Tuning a minibinder against a bacterial Asn/Gln amidotransferase domain-containing protein

The surface covered by the binder was a mostly helical face of the target, a bacterial Asn/Gln amidotransferase domain-containing protein, where small nonpolar side chains and a phenylalanine lay among charged and polar ones. The 87-residue minibinder rested its third helix on this face. All structures and outcomes here were in silico predictions, with binding judged by a model's interface score and never measured.

Target sequence: MNIAEKIEKDFLQAYKEKAQDIVSILRVVKAQLKNKRIELGKDLTDDDIIAVLRSQTKQIKEALEQFRQGGRDDLAGSAEREIEIIDSYLPKMMDESEVEKIVADVISKMGSVSKSDMGKVMGSVMGVLKGKADGTVVKKAVEKLLV

Starting binder: SDEALAFLRSLKRSLERLYKAAKAGKISVKKAARRVRKLEKRANRVLARYNDDDDDVQEIKDLANAYIILTRRRLAVLKARGGDDDD

Computed backbone of the complex, before any changes:
Amino acid sequence: MNIAEKIEKDFLQAYKEKAQDIVSILRVVKAQLKNKRIELGKDLTDDDIIAVLRSQTKQIKEALEQFRQGGRDDLAGSAEREIEIIDSYLPKMMDESEVEKIVADVISKMGSVSKSDMGKVMGSVMGVLKGKADGTVVKKAVEKLLV
Amino acid sequence: SDEALAFLRSLKRSLERLYKAAKAGKISVKKAARRVRKLEKRANRVLARYNDDDDDVQEIKDLANAYIILTRRRLAVLKARGGDDDD
């Protein structure tokens, strides 16, 4: 079952159960995916869906920060639950420690490389990670581990 | 339909203008929220004229709902930041 089918199934189940918080959250998710489909003029791949969900999560995290600073714990709690629900559809991103292990392994297999090889190393590492890590995290790890 | 899509674009622009006016302090968050409610009611009336069996119309209705929900969140952020307590 792909991501879109899982979201649709979960929406219908939440609607049947009258779980209104989940219904409201998934309604916005479904609408944003429909908007992206219209924009692209094609059905969304899983990668397209992941990008939409990550963009939506980023916006919610920005709002969450403001709710916390403003003392709105009720709105902060709702935002945290929304992030939790949306994150359940996303593949887990590697943390910095996991990325550093892979970068060290790639560098080791490339033999004698230096900072002048940054582009070559980045290309190899990104190929191994296949989008499972944030590019900024990867770049920092490569910069840290290259001499 | 083209008419429903044109309405969706107009709604999005109106919601964006309301948010920007509230952010700039040209209207209160409470006034902006009232106007969002009026836009929601108009959107429901206008879009109800179209056949629900048309998948494109249903997508437009869903997008309109989402834009309204997201605008309400943006206004809630402004209220939390500014300490505007007249609501």
């Amino acid at each position: 079952m792909n991501i879109a089918e899982k979201i649709e199934k979960d929406f219908l189940q939440a609607y049947k159960e009258k779980a209104q918080d989940i219904v409201s959250i998934l309604r916005v998710v479904k609408a944003q995916l429909k908007n992206k489909r219209i924009e692209l003029g094609k059905d969304l791949t899983d990668d397209d869906i992941i990008a939409v969900l990550r963009s939506q999560t980023k916006q919610i995290k920005e709002a969450l920060e403001q709710f916390r600073q403003g003392g709105r714990d009720d709105l902060a709690g709702s935002a945290e639950r929304e992030i939790e629900i949306i994150d359940s559809y996303l593949p887990k991103m590697m943390d910095e420690s996991e990325v550093e292990k892979i970068v060290a392994d790639v560098i080791s297999k490339m033999g004698s490389v230096s900072k002048s090889d940054m582009g070559k190393v980045m290309g190899s590492v990104m190929g191994v990670l296949k989008g499972k890590a944030d590019g900024t995290v990867v770049k920092k790890a490569v910069e840290k581990l290259l001499v | 339909s083209d008419e429903a899509l044109a309405f969706l674009r107009s709604l999005k622009r109106s919601l964006e203008r309301l948010y920007k006016a509230a952010k700039a302090g040209k209207i209160s968050v409470k006034k902006a929220a009232r106007r969002v409610r009026k836009l929601e009611k108009r959107a429901n009336r206008v879009l109800a004229r179209y056949n629900d069996d048309d998948d494109d119309v249903q997508e437009i209705k869903d997008l309109a709902n989402a834009y309204i929900i997201l605008t309400r969140r943006r206004l809630a952020v402004l209220k939390a930041r500014g300490g505007d307590d007249d609501d």

Each round mutated the baseline, meaning the best binder so far, and was compared with it. Mutated positions always belong to the binder, and all lay in its third helix unless noted.

Round 1 changed E to V at position 59, A to V at 76 and K to R at 79. E59 had formed a salt bridge with target R37 and leaned on K34, A76 had touched target F67, and K79 had sat near target R72. The set was predicted to weaken binding and was dropped. No reliable pose emerged, leaving the cause unclear.

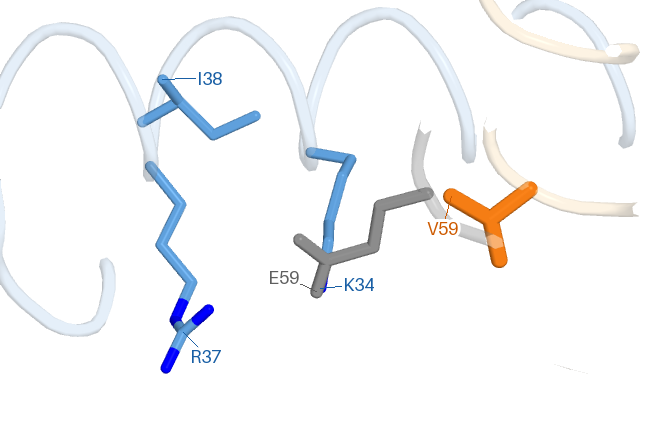
E to V at binder position 59 beside target K34, R37 and I38, with the old side chain gray, the new one orange and target residues blue. Dashes in these pictures mark polar contacts in a single prediction; only those that persist from model to model count as bonds in the text.

Round 2 changed only K to E at position 79, where the lysine had put a positive charge beside target R72. The result was superior by the score and became the baseline. The glutamate only grazed R72 in this model, so relief of charge repulsion was the likely benefit.

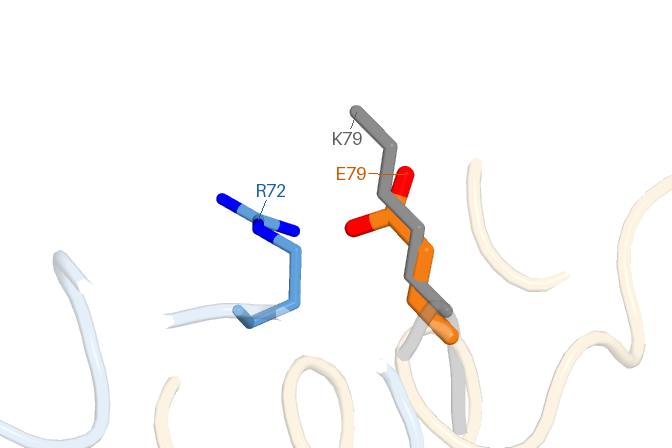
K to E at binder position 79, with target R72.

Round 3 combined E to D at position 59, N to F at 65 and R to Q at 81. In this baseline E59 paired with target K34, N65 hardly reached target R27, and R81 lay against target Q66. The trio was predicted to be helpful and was carried forward. D59 held the K34 salt bridge, F65 spread over target S24, R27 and V28, and Q81 hydrogen bonded to Q66. The ring's added coverage was a plausible reason, though the three shared the credit.

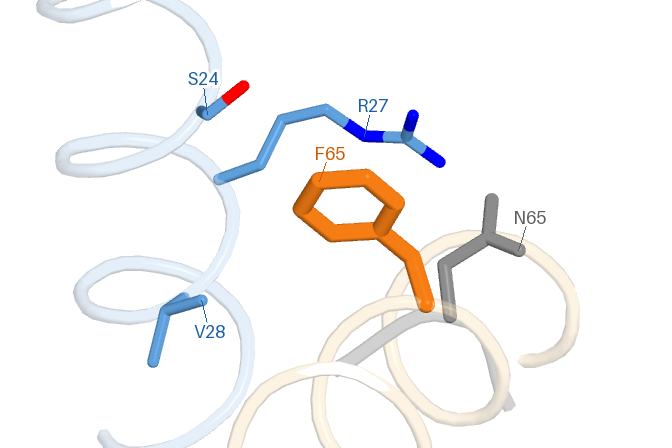
N to F at binder position 65, with target S24, R27 and V28.

Round 4 tried R to K at position 73. The arginine had rested on target A63 while forming a salt bridge with target E82. The swap was predicted to weaken binding sharply and was discarded. Lysine retained the bridge but lost A63, and binder F65 came off target V28. Charge alone was apparently insufficient, perhaps because arginine's longer side chain and flat tip also supplied packing.

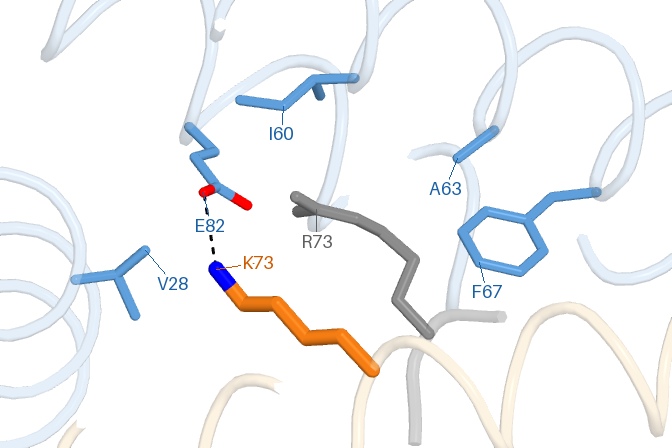
R to K at binder position 73, with target V28, I60, A63, F67 and E82.

Round 5 put D back to E at position 59, where the aspartate had touched and paired with target K34. This was predicted to be harmless, with no real gain, so D59 stayed. Glutamate made the same contacts, and binder D62 settled against target R27. Either acid seemed able to reach the flexible lysine.

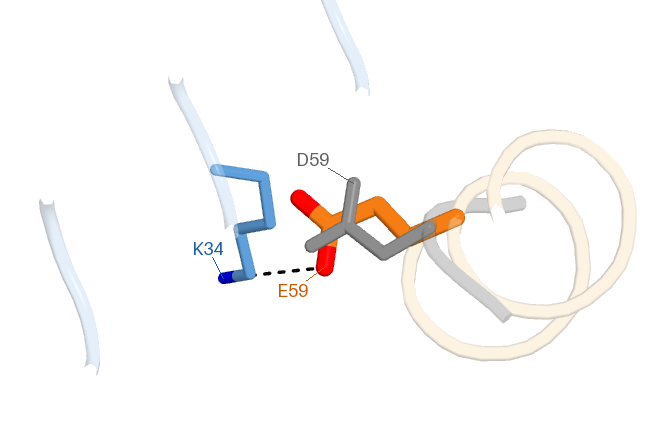
D to E at binder position 59, with target K34.

Round 6 made F to W at position 65, A to G at 66 and R to H at 73. F65 had covered target S24, R27 and V28, binder A66 had sat on V28, and R73 had engaged target A63 and E82. The design was far inferior by the score and was set aside. Tryptophan held only R27, glycine scarcely touched the target, and histidine barely reached E82. Losing the arginine could have been enough, but all three positions gave up contact.

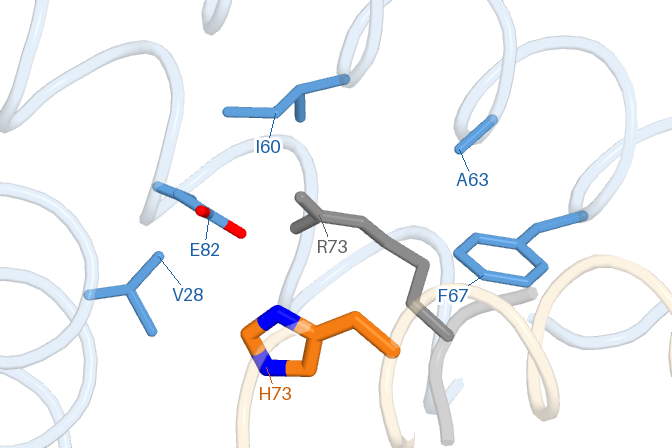
R to H at binder position 73, with target V28, I60, A63, F67 and E82.

Round 7 brought L to M at position 63, Y to H at 67 and R to S at 73. L63 had lain on target A31 and N35, Y67 had brushed N35, and R73 had spanned target A63 and E82. The combination was predicted to be very harmful and was not kept. Methionine shifted to target K34, while histidine and serine found no lasting partner. Serine, short and uncharged, probably could not do either of the arginine's jobs.

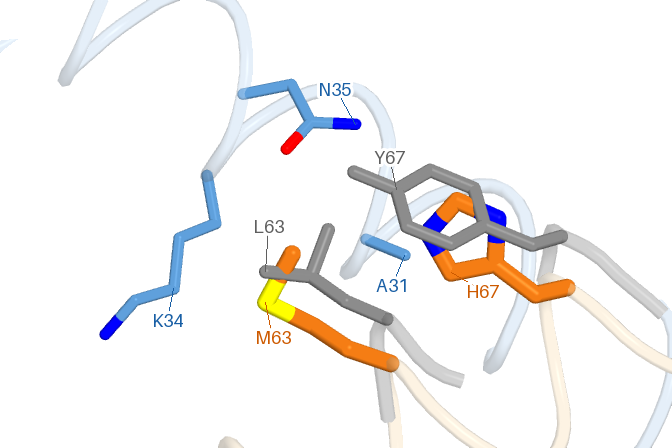
L to M at binder position 63 and Y to H at 67, with target A31, K34 and N35.

Round 8 tested E to Q at position 79, where the glutamate formed a salt bridge with target R72 in the current baseline. The two designs were about level by the score, and E79 remained. Glutamine made no steady target contact, which suggested that the bridge mattered less than keeping a positive charge away from R72.

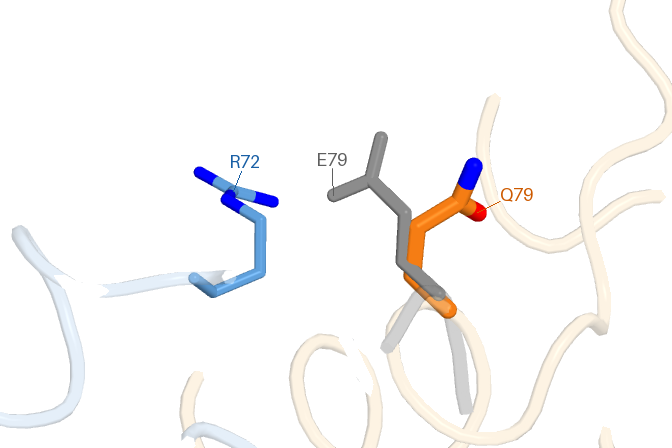
E to Q at binder position 79, with target R72.

Round 9 changed L to H at position 63, replacing the leucine that lay on target A31 and N35. This was predicted to strengthen binding and gave a new baseline. Histidine fitted against A31 and K34 and hydrogen bonded to N35 and the backbone of A31. Elsewhere, binder D62 gained a salt bridge with target K30 and binder I69 reached target S24, while F65 left V28. A ring able to both pack and hydrogen bond probably suited this partly polar patch better than leucine.

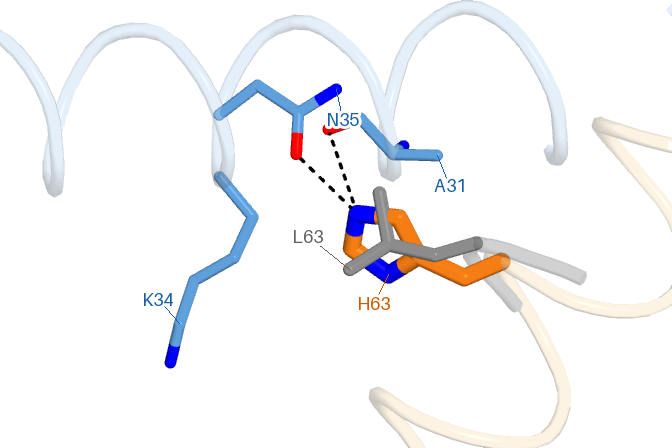
L to H at binder position 63, with target A31, K34 and N35.

Round 10 made K to I at position 61, A to G at 76 and, in a loop, D to G at 84. K61 had skimmed target R27, A76 had touched target F67 and L75, and D84 had no stable partner. The design was superior by the score, and all three mutations were adopted. I61 and G76 made only faint contact and G84 none that lasted, so the contacts did not explain the gain.

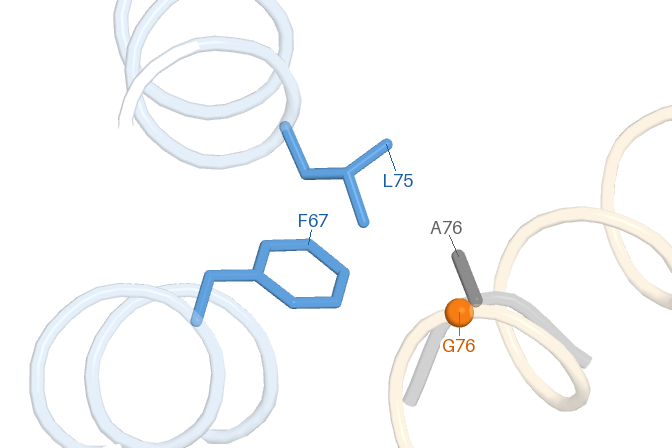
A to G at binder position 76, with target F67 and L75.

Round 11 changed I to E at position 61, D to Q at 62 and E to R at 79. I61 had been at the fringe of target R27, D62 had formed salt bridges with target R27 and K30, and E79 had paired with target R72. Binding was predicted to weaken greatly, so the baseline stood. E61 had no steady contact, Q62 was left with a hydrogen bond to R27, and R79 pressed against the like-charged R72. Lost attraction and renewed repulsion probably both contributed.

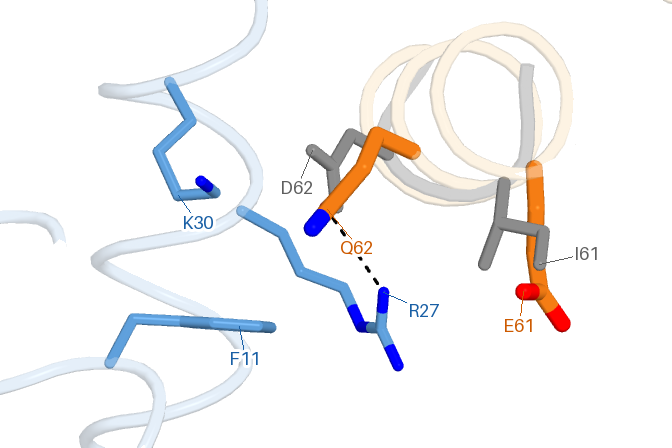
D to Q at binder position 62 and I to E at 61, with target F11, R27 and K30.

Round 12 tried H to Q at position 63, G to M at 76 and A to K at 80. H63 had hydrogen bonded to target A31 and N35, G76 had barely met target F67 and L75, and A80 had rested on F67. These were predicted to be strongly harmful together and were dropped. Q63 lost the hydrogen bonds, M76 lay on F67 and L75, and K80 moved to target Q66 and G70. Binder R73 and V77 lost target A63 and Q66 respectively, so the larger side chains may have nudged the helix off its seat.

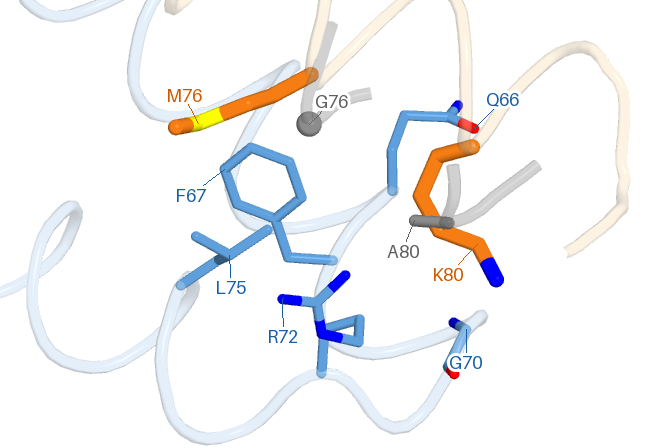
A to K at binder position 80 and G to M at 76, with target Q66, F67, G70, R72 and L75.

Round 13 combined D to A at loop position 52, V to T at 77 and A to E at 80. D52 had grazed target Y15, V77 had nestled among target A63, Q66 and F67, and A80 had touched F67. The variant was markedly inferior by the score and was discarded. A52 had no steady contact, T77 kept valine's neighbors, and E80 traded F67 for a salt bridge with target R72. Adding polar groups beside the F67 ring may have cost more than the bridge returned.

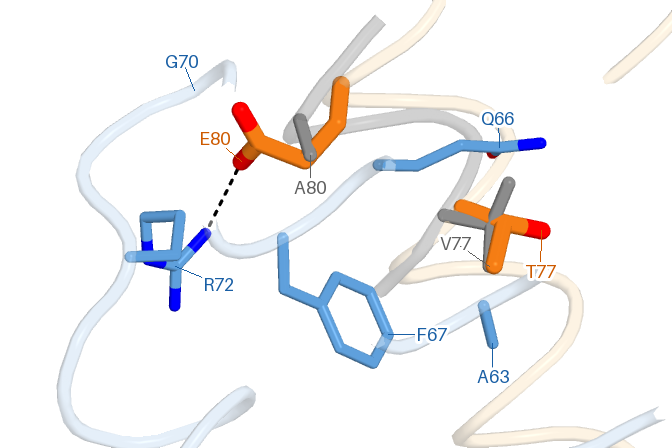
V to T at binder position 77 and A to E at 80, with target A63, Q66, F67, G70 and R72.

Round 14 changed E to N at position 79, the partner of target R72. The mutation was predicted to be harmless but no improvement, and E79 stayed. Asparagine hydrogen bonded to R72, again suggesting that a neutral polar residue was adequate there.

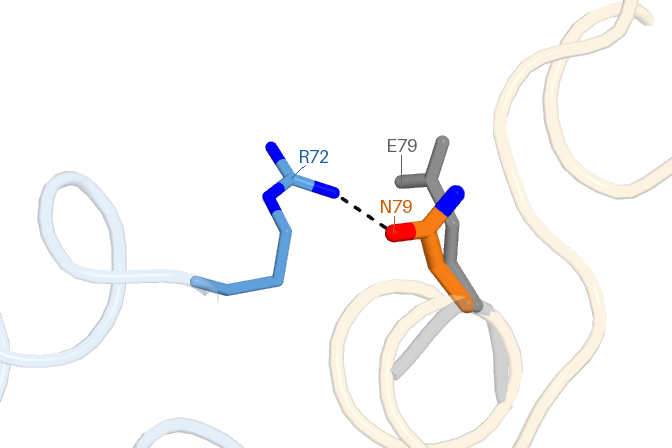
E to N at binder position 79, with target R72.

Round 15 made I to T at position 61, R to Y at 73 and V to K at 77. I61 had only brushed target R27, R73 had contacted target I60, A63 and E82, and V77 had sat on target A63, Q66 and F67. The set was predicted to weaken binding severely and was abandoned. The model could not place the binder with confidence, possibly because the E82 pairing was removed while a charge entered a largely nonpolar site.

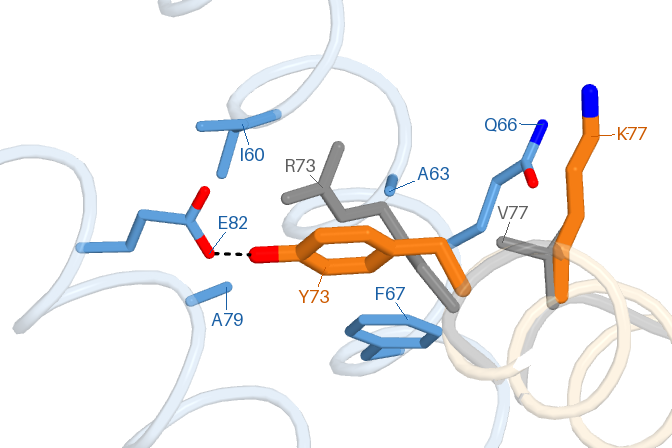
R to Y at binder position 73 and V to K at 77, with target I60, A63, Q66, F67, A79 and E82.

Round 16 tested F to L at position 65, where the ring lay against target R27. Leucine was inferior by the score, so F65 was retained. L65 still touched R27, while binder D62 shifted its packing from target K30 to R27. A flat phenyl ring may have suited the arginine better than a branched side chain did.

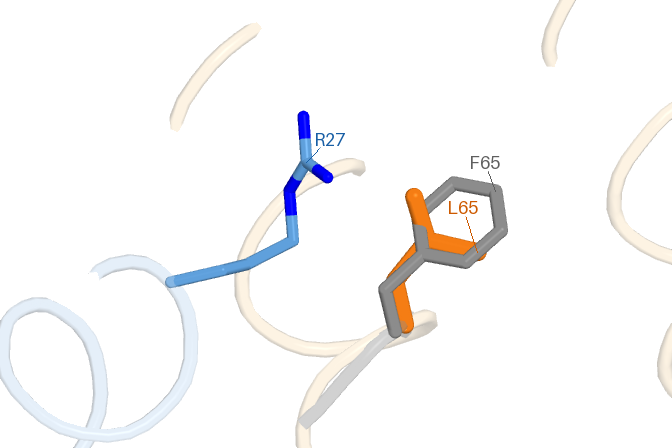
F to L at binder position 65, with target R27.

Round 17 changed D to E at position 59, H to V at 63 and G to W at 76. D59 had paired with target K34, H63 had engaged target A31, K34 and N35, and G76 had lightly touched target F67 and L75. The combination was predicted to be highly harmful and was not adopted. No trustworthy pose resulted. Since E59 had been tolerated earlier, suspicion fell on the loss of histidine's hydrogen bonds or on tryptophan's bulk.

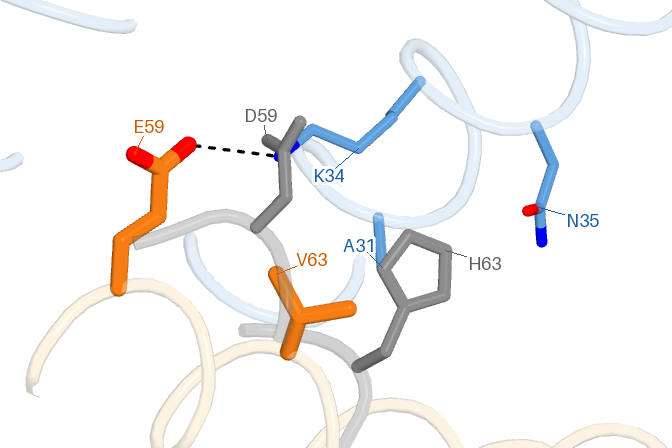
H to V at binder position 63 and D to E at 59, with target A31, K34 and N35.

Round 18 tried Q to S at position 81, where glutamine had leaned on and hydrogen bonded to target Q66. Predicted binding was essentially unchanged, and Q81 stayed. Serine hardly reached Q66, so that hydrogen bond seemed to be worth little.

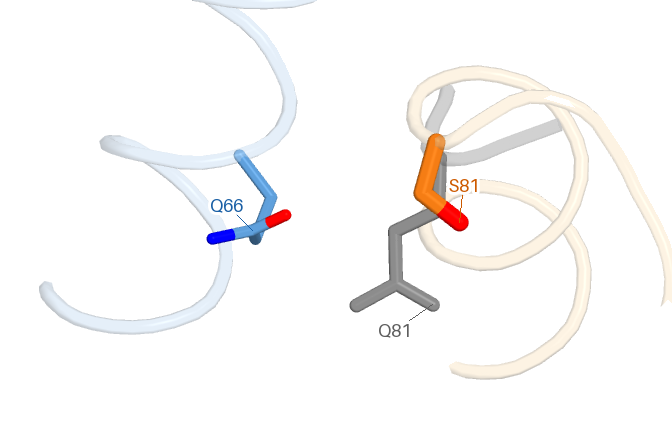
Q to S at binder position 81, with target Q66.

Round 19 made V to Y at position 77, E to W at 79 and Q to H at 81. V77 had fitted against target A63, Q66 and F67, E79 had paired with target R72, and Q81 had bonded to Q66. The design was far inferior by the score and was dropped. It gave no dependable pose. Positions 79 and 81 had accepted other residues, so crowding by tyrosine at 77 was a reasonable but unisolated suspect.

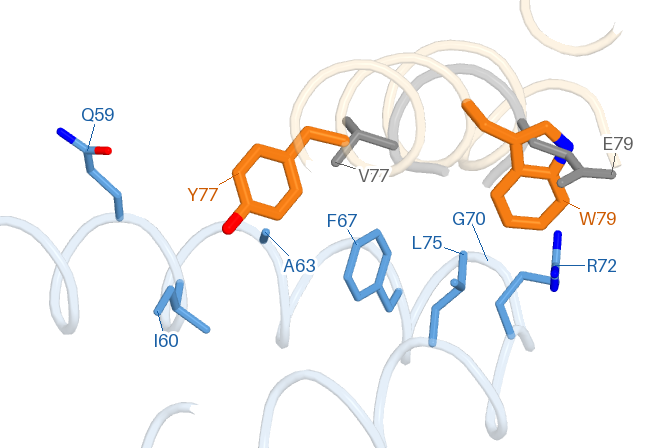
V to Y at binder position 77 and E to W at 79, with target Q59, I60, A63, F67, G70, R72 and L75.

The best design overall was therefore the one from round 10, far superior to the start by the score and with a confidently predicted interface. It carried D59, I61, H63, F65, G76, E79, Q81 and G84 in place of the starting residues.

Final binder: SDEALAFLRSLKRSLERLYKAAKAGKISVKKAARRVRKLEKRANRVLARYNDDDDDVQDIIDHAFAYIILTRRRLGVLEAQGGGDDD

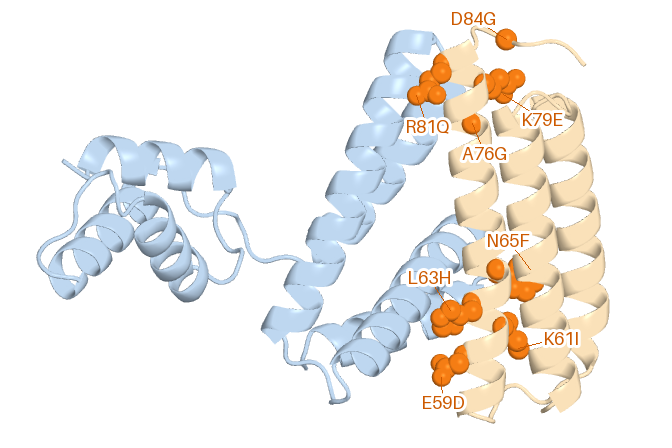
The final complex, with the target pale blue, the binder pale orange and side chains that differ from the start as orange spheres.

The predictions favored a helix with arginine at position 73, packing on target I60 and A63 while pairing with E82, a role even lysine did not fill. They also favored histidine at 63, hydrogen bonding to target A31 and N35, and phenylalanine at 65 against target R27. Binder A66, I69 and L70 covered target V28, though none was tested alone. Acids at 59 and 62 complemented target K34, R27 and K30, with D or E serving at 59. Position 79 did best with an acidic or neutral polar residue, and 81 accepted glutamine or serine.

The predictions argued against replacing R73 or putting a positive charge beside target R72. Around target F67 they favored compact residues, namely G76, V77 and A80, and disfavored bulkier or more polar ones, although that evidence came only from combined mutations.